The target is ferredoxin:thioredoxin reductase from the Parcubacteria group: MIMAMTNDNEKIEEIIREYEEYAKKNGFSLNPNKKVAERIVKSLLEREKRFGQRYCPCRKITGNFEEDKKIICPCEFHRQEIKRNGHCLCELFVKA

The starting design is an antibody Fv, numbered sequentially along each chain: VH: EVQLVESGGGLIQPGGSLRLSCVVSGFADDFPPESWIRQAPGKGLEWVSVIRPMGSTLYADSVKGRFTISRDSSQNTLYLQMNSLRAEDTAVYYCARRINADFAWGQGTLVTVSS VL: DIQMTQSPSPLSASVGDRVTITCQASQDEDIVLNWYQQKPGKAPKLLIHDDDNLQAGVPSRFSGSGSGTDFTFTISSLQPEDIATYYCQQYDYDRWTFGGGTKVEIK

The two are predicted to dock like this:
Amino acid sequence: MIMAMTNDNEKIEEIIREYEEYAKKNGFSLNPNKKVAERIVKSLLEREKRFGQRYCPCRKITGNFEEDKKIICPCEFHRQEIKRNGHCLCELFVKA
Amino acid sequence: EVQLVESGGGLIQPGGSLRLSCVVSGFADDFPPESWIRQAPGKGLEWVSVIRPMGSTLYADSVKGRFTISRDSSQNTLYLQMNSLRAEDTAVYYCARRINADFAWGQGTLVTVSS
Amino acid sequence: DIQMTQSPSPLSASVGDRVTITCQASQDEDIVLNWYQQKPGKAPKLLIHDDDNLQAGVPSRFSGSGSGTDFTFTISSLQPEDIATYYCQQYDYDRWTFGGGTKVEIK
Repeated sequence: MIMAMTNDNEKIEEIIREYEEYAKKNGFSLNPNKKVAERIVKSLLEREKRFGQRYCPCRKITGNFEEDKKIICPCEFHRQEIKRNGHCLCELFVKA
Repeated sequence: EVQLVESGGGLIQPGGSLRLSCVVSGFADDFPPESWIRQAPGKGLEWVSVIRPMGSTLYADSVKGRFTISRDSSQNTLYLQMNSLRAEDTAVYYCARRINADFAWGQGTLVTVSS
Repeated sequence: DIQMTQSPSPLSASVGDRVTITCQASQDEDIVLNWYQQKPGKAPKLLIHDDDNLQAGVPSRFSGSGSGTDFTFTISSLQPEDIATYYCQQYDYDRWTFGGGTKVEIK
């Protein structure tokens, strides 16, 4: 149990670093609240394990791939949402 | 099919308090923003408050400082704590939840603030 | 904050008429506009999302258009069951701003 929890934590930290780099490259930021960012990434990982893709946890998976591919993180909508709202729907990415 | 049911409305005197509940039923494995919207009798729709997926909250200026939105995710229930009620808070209160490009709305619960 | 000015209110028309309702935003802030129908005693029903996208099951006589600050909702041929109040709504996940509503009545 402890080793399995450690592996998940290491993967969560790896994904967080991936998304931090992605956000910097694209002119926005990862949510500075680390607990929030970790909870969202954990939810993405759970959805990846269950459904095969990192589907946004704040959006409904419809079962229609042409619609569902739009919500694979980073979703099709995140840049416009950050511009318009200061954050994407799930709040993983925020305005710099 | 996701359904929302509000409860907790009623008649209250000015200065009083009520807590509204909105229970989400049906299969939902997402946690989008959840909102309260109200409609005074014979009037238009007015946004009241939202709780964001990760817990941050926003309020309309007319209710800020008096109303508190909260959520118990383990029971799929959205709350609106309404304090220091005024006559102008009289309305049907709806909860609403995003379902991608659509919104699910409850049936509403009436709050009447009158002496 | 963005304010939505909706007109006309009210509106009377005959069955078969083309009905046009407009909403104007106070600021051009990348407005995303939805249109709702509300019948007495019922919750609002979303008809059109993101300016011009018709919800599933909504009749094709309903349409939306517009950009910037000026938006239009149209019923191409008014039917008796279309008697309702119609609202525009600016939406950004955080705040919702509704227009004042347009009550549509049959002459």

All structures and binding changes described here are computed predictions, not measurements.

## Mutant 1

Predict the consequence of changing heavy Asn100 to Ser for target engagement.

Result: Engagement is predicted to be far weaker. In CDR-H3, Asn100 lies against the target's Lys60 and hydrogen bonds to its backbone. The shorter serine may be unable to reach that partner, though the mutant has no reliable pose to confirm this.

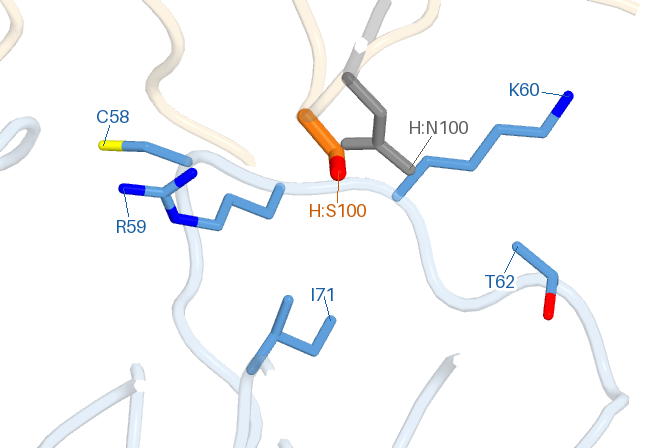
Heavy Asn100 to Ser near target Arg59, Lys60 and Thr62, with the old side chain gray, the new one orange and target residues blue. Only one of the repeated predictions is pictured each time, with dashes for its possible hydrogen bonds; the discussion ignores those that don't recur across predictions.

## Mutant 2

Relative to the running best, do heavy Pro53 to Arg, heavy Ser56 to Arg, light Val32 to Glu and light Tyr93 to His together make a tighter or a looser binder?

Result: Much looser, by prediction. Originally, heavy Pro53 meets target Cys58, heavy Ser56 grazes Glu91, and light Val32 rests on Arg84. Light Tyr93 touches target Leu89 and hydrogen bonds to Glu81. The mutant cannot be placed with confidence, and no single mutation can be blamed.

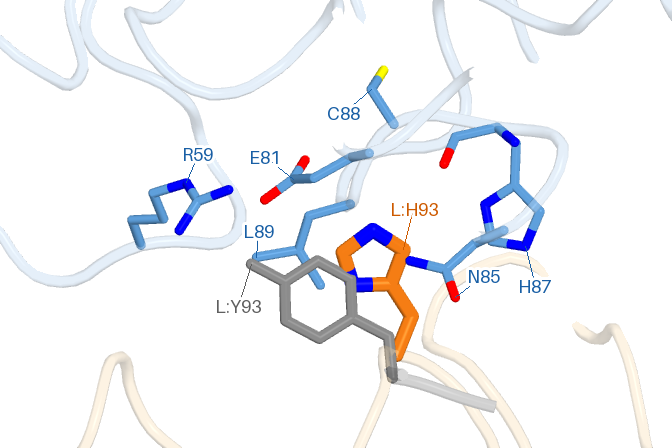
Light Tyr93 to His near target Glu81, Asn85 and Leu89.

## Mutant 3

Should you expect heavy Pro33 to Tyr, heavy Arg52 to Tyr, heavy Met54 to Ile and light Asp30 to His to leave binding intact, or change it?

Result: Expect a large change for the worse. Heavy Pro33 sits against target Leu89, heavy Arg52 against His87 and Glu91, and heavy Met54 against Val36, Arg39 and Ile40. Light Asp30 forms a salt bridge with target Lys83. Removing two charges while adding rings could spoil several of these fits, but the new pose is too uncertain to say which.

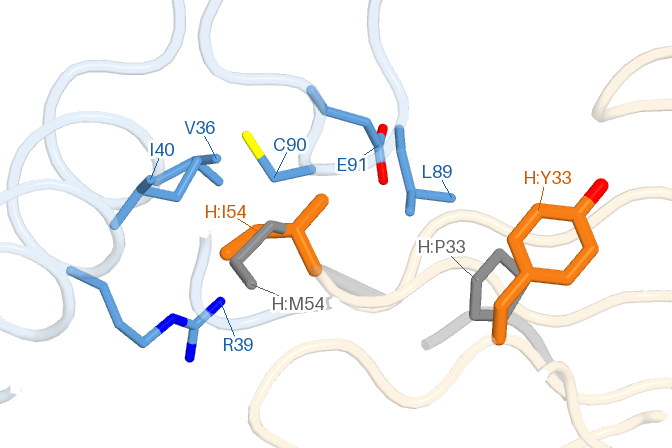
Heavy Met54 to Ile and Pro33 to Tyr, overlaid on the earlier pose near target Val36, Ile40 and Leu89.

## Mutant 4

Is binding worse or better with heavy Asp29 to Ser, heavy Arg98 to Lys, heavy Asn100 to Arg and light Tyr93 to Val?

Result: Far worse in the prediction, with no dependable pose. The mutant gives up the charge that pairs heavy Asp29 with target Arg47, and replaces the side chains that hydrogen bond to target Lys60 and Glu81. Lysine at heavy 98 also keeps a positive charge where arginine sits close to target Arg59. Any of these could contribute.

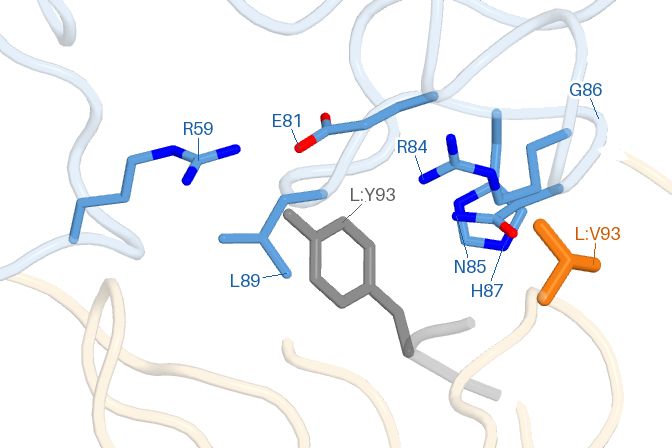
Light Tyr93 to Val, overlaid on the earlier pose near target Glu81, Asn85 and Leu89.

## Mutant 5

What is the binding outcome of heavy Arg52 to Leu?

Result: A predicted reduction, so the starting design remains the running best. Arg52, in CDR-H2, lies against target His87 and Glu91. A long, positive side chain probably suits that polar, acidic spot better than leucine, whose own contacts cannot be reliably modelled.

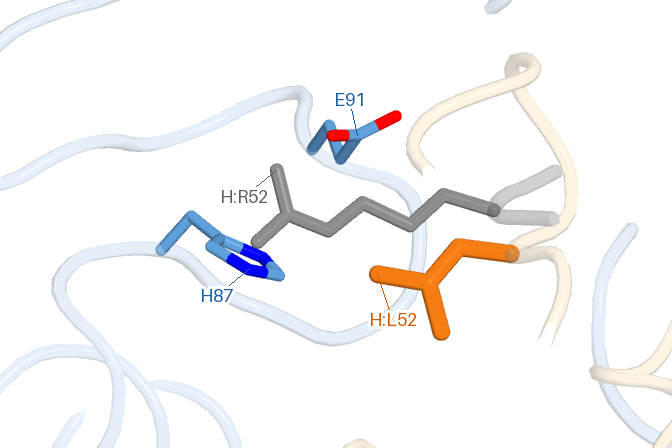
Heavy Arg52 to Leu beside target His87 and Glu91.

## Mutant 6

After light Asp92 to Leu, does the antibody bind more or less avidly?

Result: More avidly, the prediction suggests, and this becomes the running best. Asp92, in CDR-L3, hydrogen bonds through its backbone to target Asn85, whereas leucine only brushes Arg84 and Asn85.

The benefit may therefore be indirect. The backbone of light Tyr93 now bonds to Asn85, and heavy Arg98 settles against target Leu89. In exchange, Tyr93 loses its bond to target Glu81, heavy Asp30 leaves Lys60, and heavy Arg52 leaves His87.

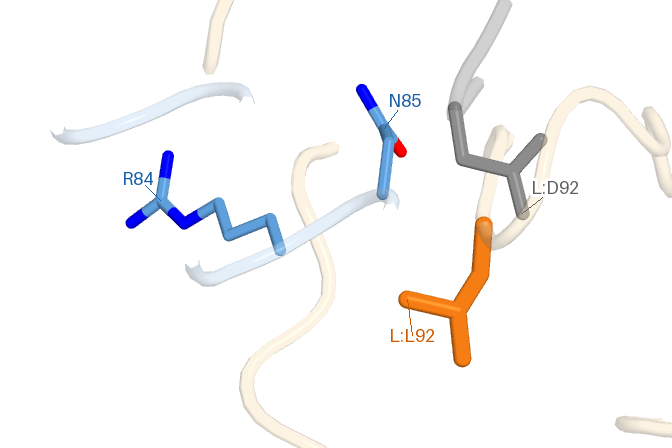
Light Asp92 to Leu near target Arg84 and Asn85, with the old binder overlaid on the new pose.

## Mutant 7

What does heavy Pro32 to Val do to target engagement?

Result: It is predicted to weaken it greatly. Pro32, in CDR-H1, makes only glancing contact with target Cys58, and the valine mutant finds no convincing pose. Proline restricts the backbone, so its value may lie in shaping the loop.

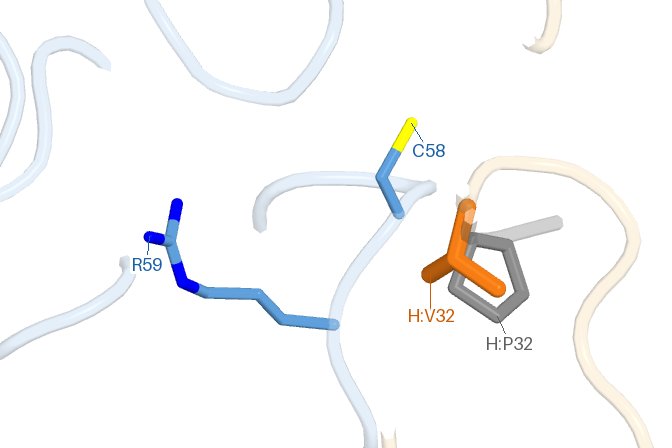
Heavy Pro32 to Val, overlaid on the earlier pose near target Cys58 and Arg59.

## Mutant 8

Does light Tyr93 to Ser give a tighter or a looser binder than the running best?

Result: Tighter, as modelled, and Ser93 is carried forward with Leu92. Serine keeps the backbone hydrogen bond to target Asn85 and loses tyrosine's packing against it. The ring seems dispensable here, although the contacts do not explain why removing it helps.

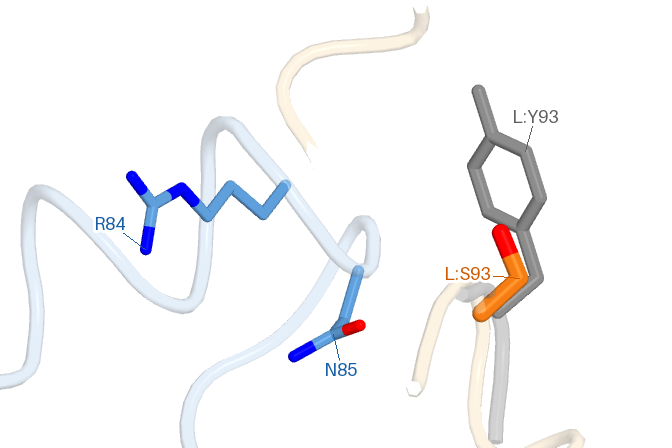
Light Tyr93 to Ser beside target Arg84 and Asn85.

## Mutant 9

Does heavy Pro32 to Tyr leave binding intact, or change it?

Result: Predicted binding changes much for the worse. Tyrosine presses against target Cys58 and Arg59, making more contact than proline, and heavy Asn100 also reaches Arg59. However, heavy Asp29 loses its backbone bond to target Arg47 and a salt bridge with Arg50, while heavy Asp30 leaves Arg59. The ring appears to gain its contacts at the expense of the surrounding loop.

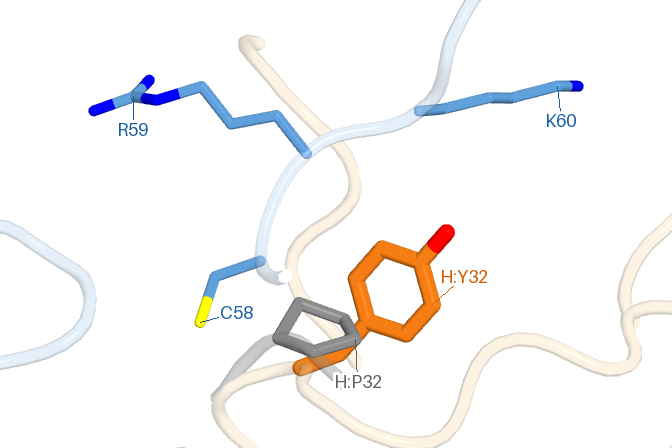
Heavy Pro32 to Tyr near target Cys58, Arg59 and Lys60.

## Mutant 10

Is binding worse or better with heavy Met54 to Tyr, light Val32 to Ala, light Tyr91 to Ile and light Ser93 to Tyr?

Result: Better, by prediction, and all four enter the running best. Heavy Tyr54 covers target Val36, Arg39 and Ile40 as methionine does, but no longer touches Glu91. An aromatic ring plausibly suits this partly hydrophobic helix surface. Light Ala32 has less contact with target Arg84 than valine, and light Ile91, like its predecessor, just skims Asn85.

The restored light Tyr93 lies against target Arg84 and Asn85, keeps its bond to Asn85 and adds a backbone-to-backbone bond with Arg84. Beside it, light Leu92 now meets Arg84, and light Asp94 gains packing and a backbone bond with Asn85. Heavy Asp29 loses its backbone bond to target Arg47, and heavy Phe31 its packing with Ser43 and Pro57. The closer fit of CDR-L3 may outweigh these losses, but no one mutation can take the credit.

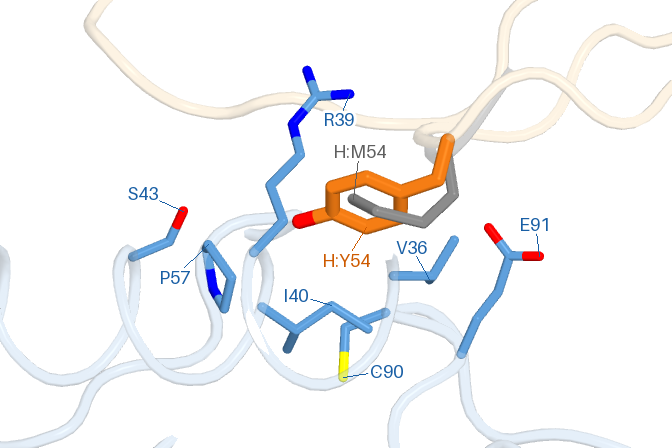
Heavy Met54 to Tyr near target Val36, Arg39 and Ile40.

## Mutant 11

What happens to binding with heavy Phe31 to Tyr?

Result: A large computed reduction. Both residues make the same backbone-to-backbone hydrogen bond with target Pro57, so the contacts do not explain the drop. Perhaps the added hydroxyl is poorly accommodated.

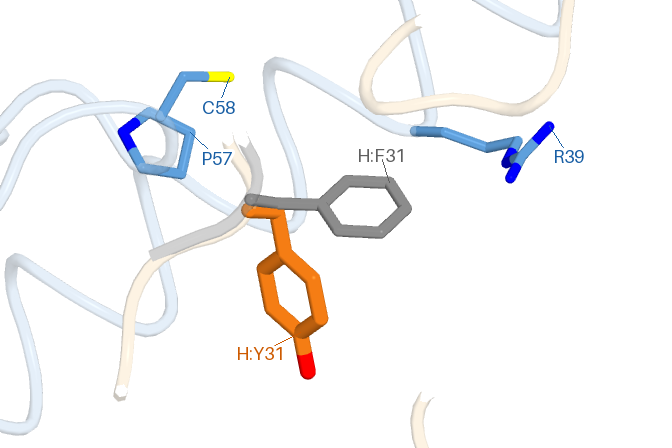
Heavy Phe31 to Tyr near target Arg39, Pro57 and Cys58.

## Mutant 12

With heavy Pro32 to Tyr made in the current running best, does the antibody bind more or less avidly?

Result: Far less avidly, according to the prediction. Tyrosine again lies against target Cys58 and Arg59. Heavy Phe27 reaches target Lys60, and heavy Tyr54 touches Cys58 and bonds to Ser43. Yet heavy Asp30 loses target Arg59 and Lys60, and heavy Phe31 loses its bond with Pro57. New contacts apparently cannot replace the loop's original grip.

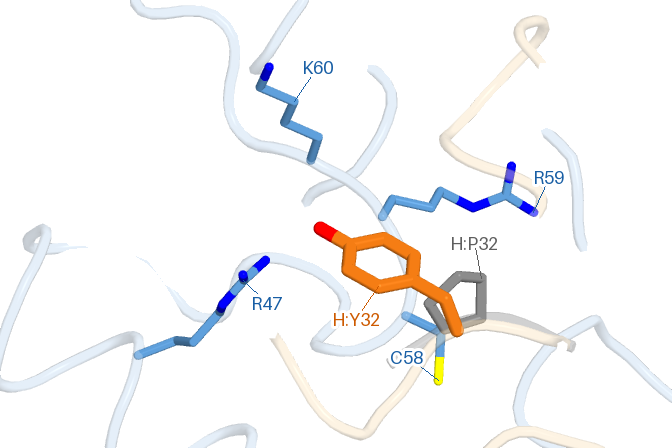
Heavy Pro32 to Tyr near target Arg47, Cys58, Arg59 and Lys60.

## Mutant 13

Predict how light Tyr93 to Ser affects engagement in the current running best.

Result: Modelled engagement is about the same, and Tyr93 stays. Serine loses the ring's packing but keeps both backbone bonds to target Arg84 and Asn85, while light Asp30 gains packing with Lys83. As in mutant 8, the backbone seems to matter more than the ring.

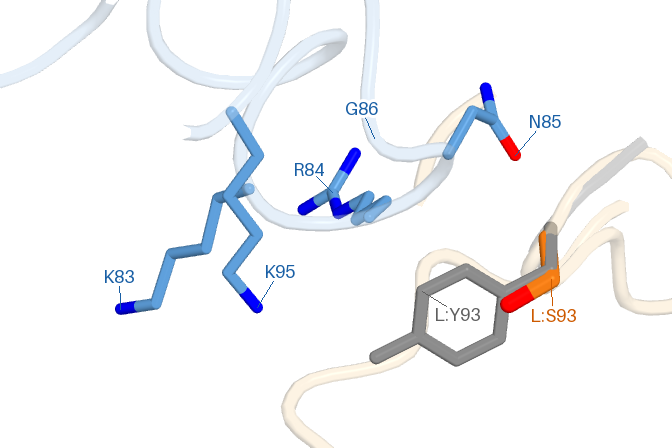
Light Tyr93 to Ser near target Lys83, Arg84 and Asn85.

## Mutant 14

Is the heavy Pro32 to Thr mutant a tighter or a looser binder than the running best?

Result: Much looser, as computed. Threonine grazes target Cys58 just as proline does, but heavy Asp30 loses its packing with Lys60, and light Asp94 with Asn85. These modest losses hardly account for the drop, which again suggests that proline's backbone constraint matters.

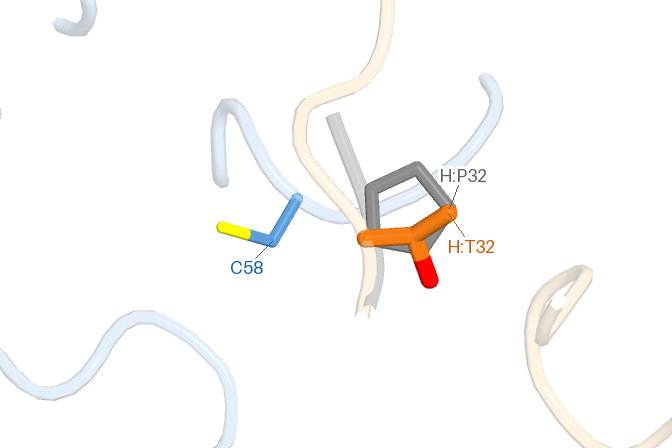
Heavy Pro32 to Thr beside target Cys58.

## Mutant 15

Should you expect heavy Pro32 to Met, heavy Pro53 to Trp, light Ile31 to Gln and light Ile91 to His to preserve binding, or change it?

Result: Expect it to become far worse. Heavy Met32 meets target Cys58 and Leu89, and heavy Trp53 trades Cys58 for Val36, Arg39 and Ile40. Light Gln31 and His91 turn faint contacts into hydrogen bonds with target Arg84 and Asn85, respectively.

The pose shifts, however. Heavy Phe31 gains packing, but heavy Asp29 loses its salt bridge with target Arg47, and heavy Asp30 leaves Arg59 and Lys60. This resembles other Pro32 replacements, although the four effects cannot be separated.

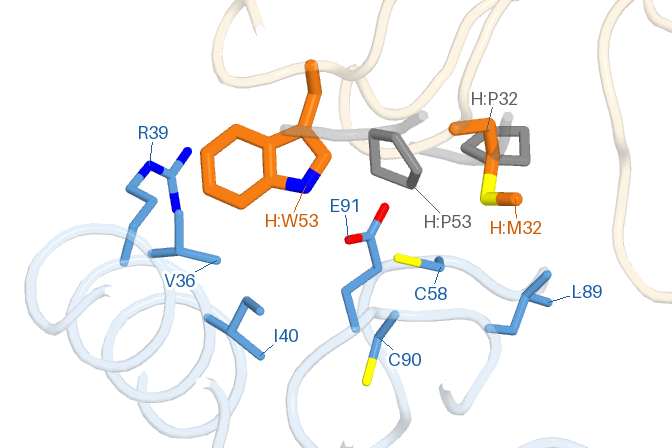
Heavy Pro53 to Trp and Pro32 to Met near target Val36, Ile40, Cys58 and Leu89.

## The best design and what the target wants

Mutant 10 is the best overall: VH: EVQLVESGGGLIQPGGSLRLSCVVSGFADDFPPESWIRQAPGKGLEWVSVIRPYGSTLYADSVKGRFTISRDSSQNTLYLQMNSLRAEDTAVYYCARRINADFAWGQGTLVTVSS VL: DIQMTQSPSPLSASVGDRVTITCQASQDEDIALNWYQQKPGKAPKLLIHDDDNLQAGVPSRFSGSGSGTDFTFTISSLQPEDIATYYCQQILYDRWTFGGGTKVEIK

It differs from the start by heavy Met54 to Tyr and light Val32 to Ala, Tyr91 to Ile and Asp92 to Leu. It is predicted to bind far better, with a confidently modelled interface.

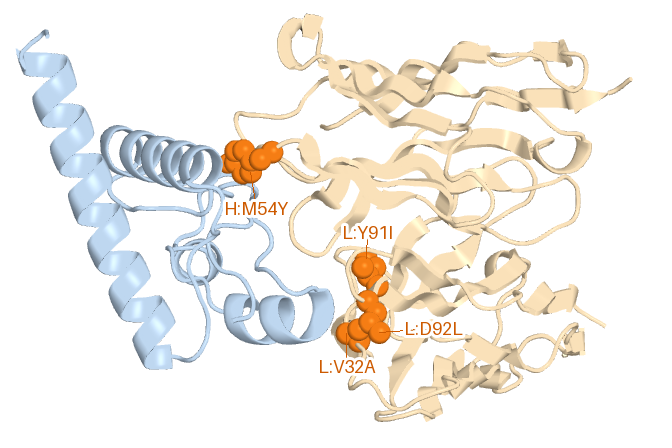
The whole final complex, with the target pale blue, the binder pale orange and side chains that differ from the start as orange spheres.

The predictions favor an acidic CDR-H1 facing the target's basic residues, with heavy Asp29 pairing with Arg47 and Arg50, and heavy Asp30 lying against Arg59 and Lys60. Single mutations support keeping heavy Phe31 and Pro32, the amide of heavy Asn100 at target Lys60, and the positive heavy Arg52 beside Glu91. In the best model, heavy Pro33 and Arg98 cover target Leu89, heavy Pro53 meets Cys58, and heavy Tyr54 covers the Val36 to Ile40 helix, though none is tested alone.

On the light chain, the predictions favor leucine over aspartate at 92 and backbone hydrogen bonds from CDR-L3 to target Arg84 and Asn85, with either tyrosine or serine at 93. Light Asp30 and Asp94 supply polar partners for target Lys83 and His87.

The predictions disfavor adding a hydroxyl to heavy Phe31, shortening heavy Asn100, putting leucine at heavy 52, and replacing heavy Pro32, even with a side chain that touches more of the target.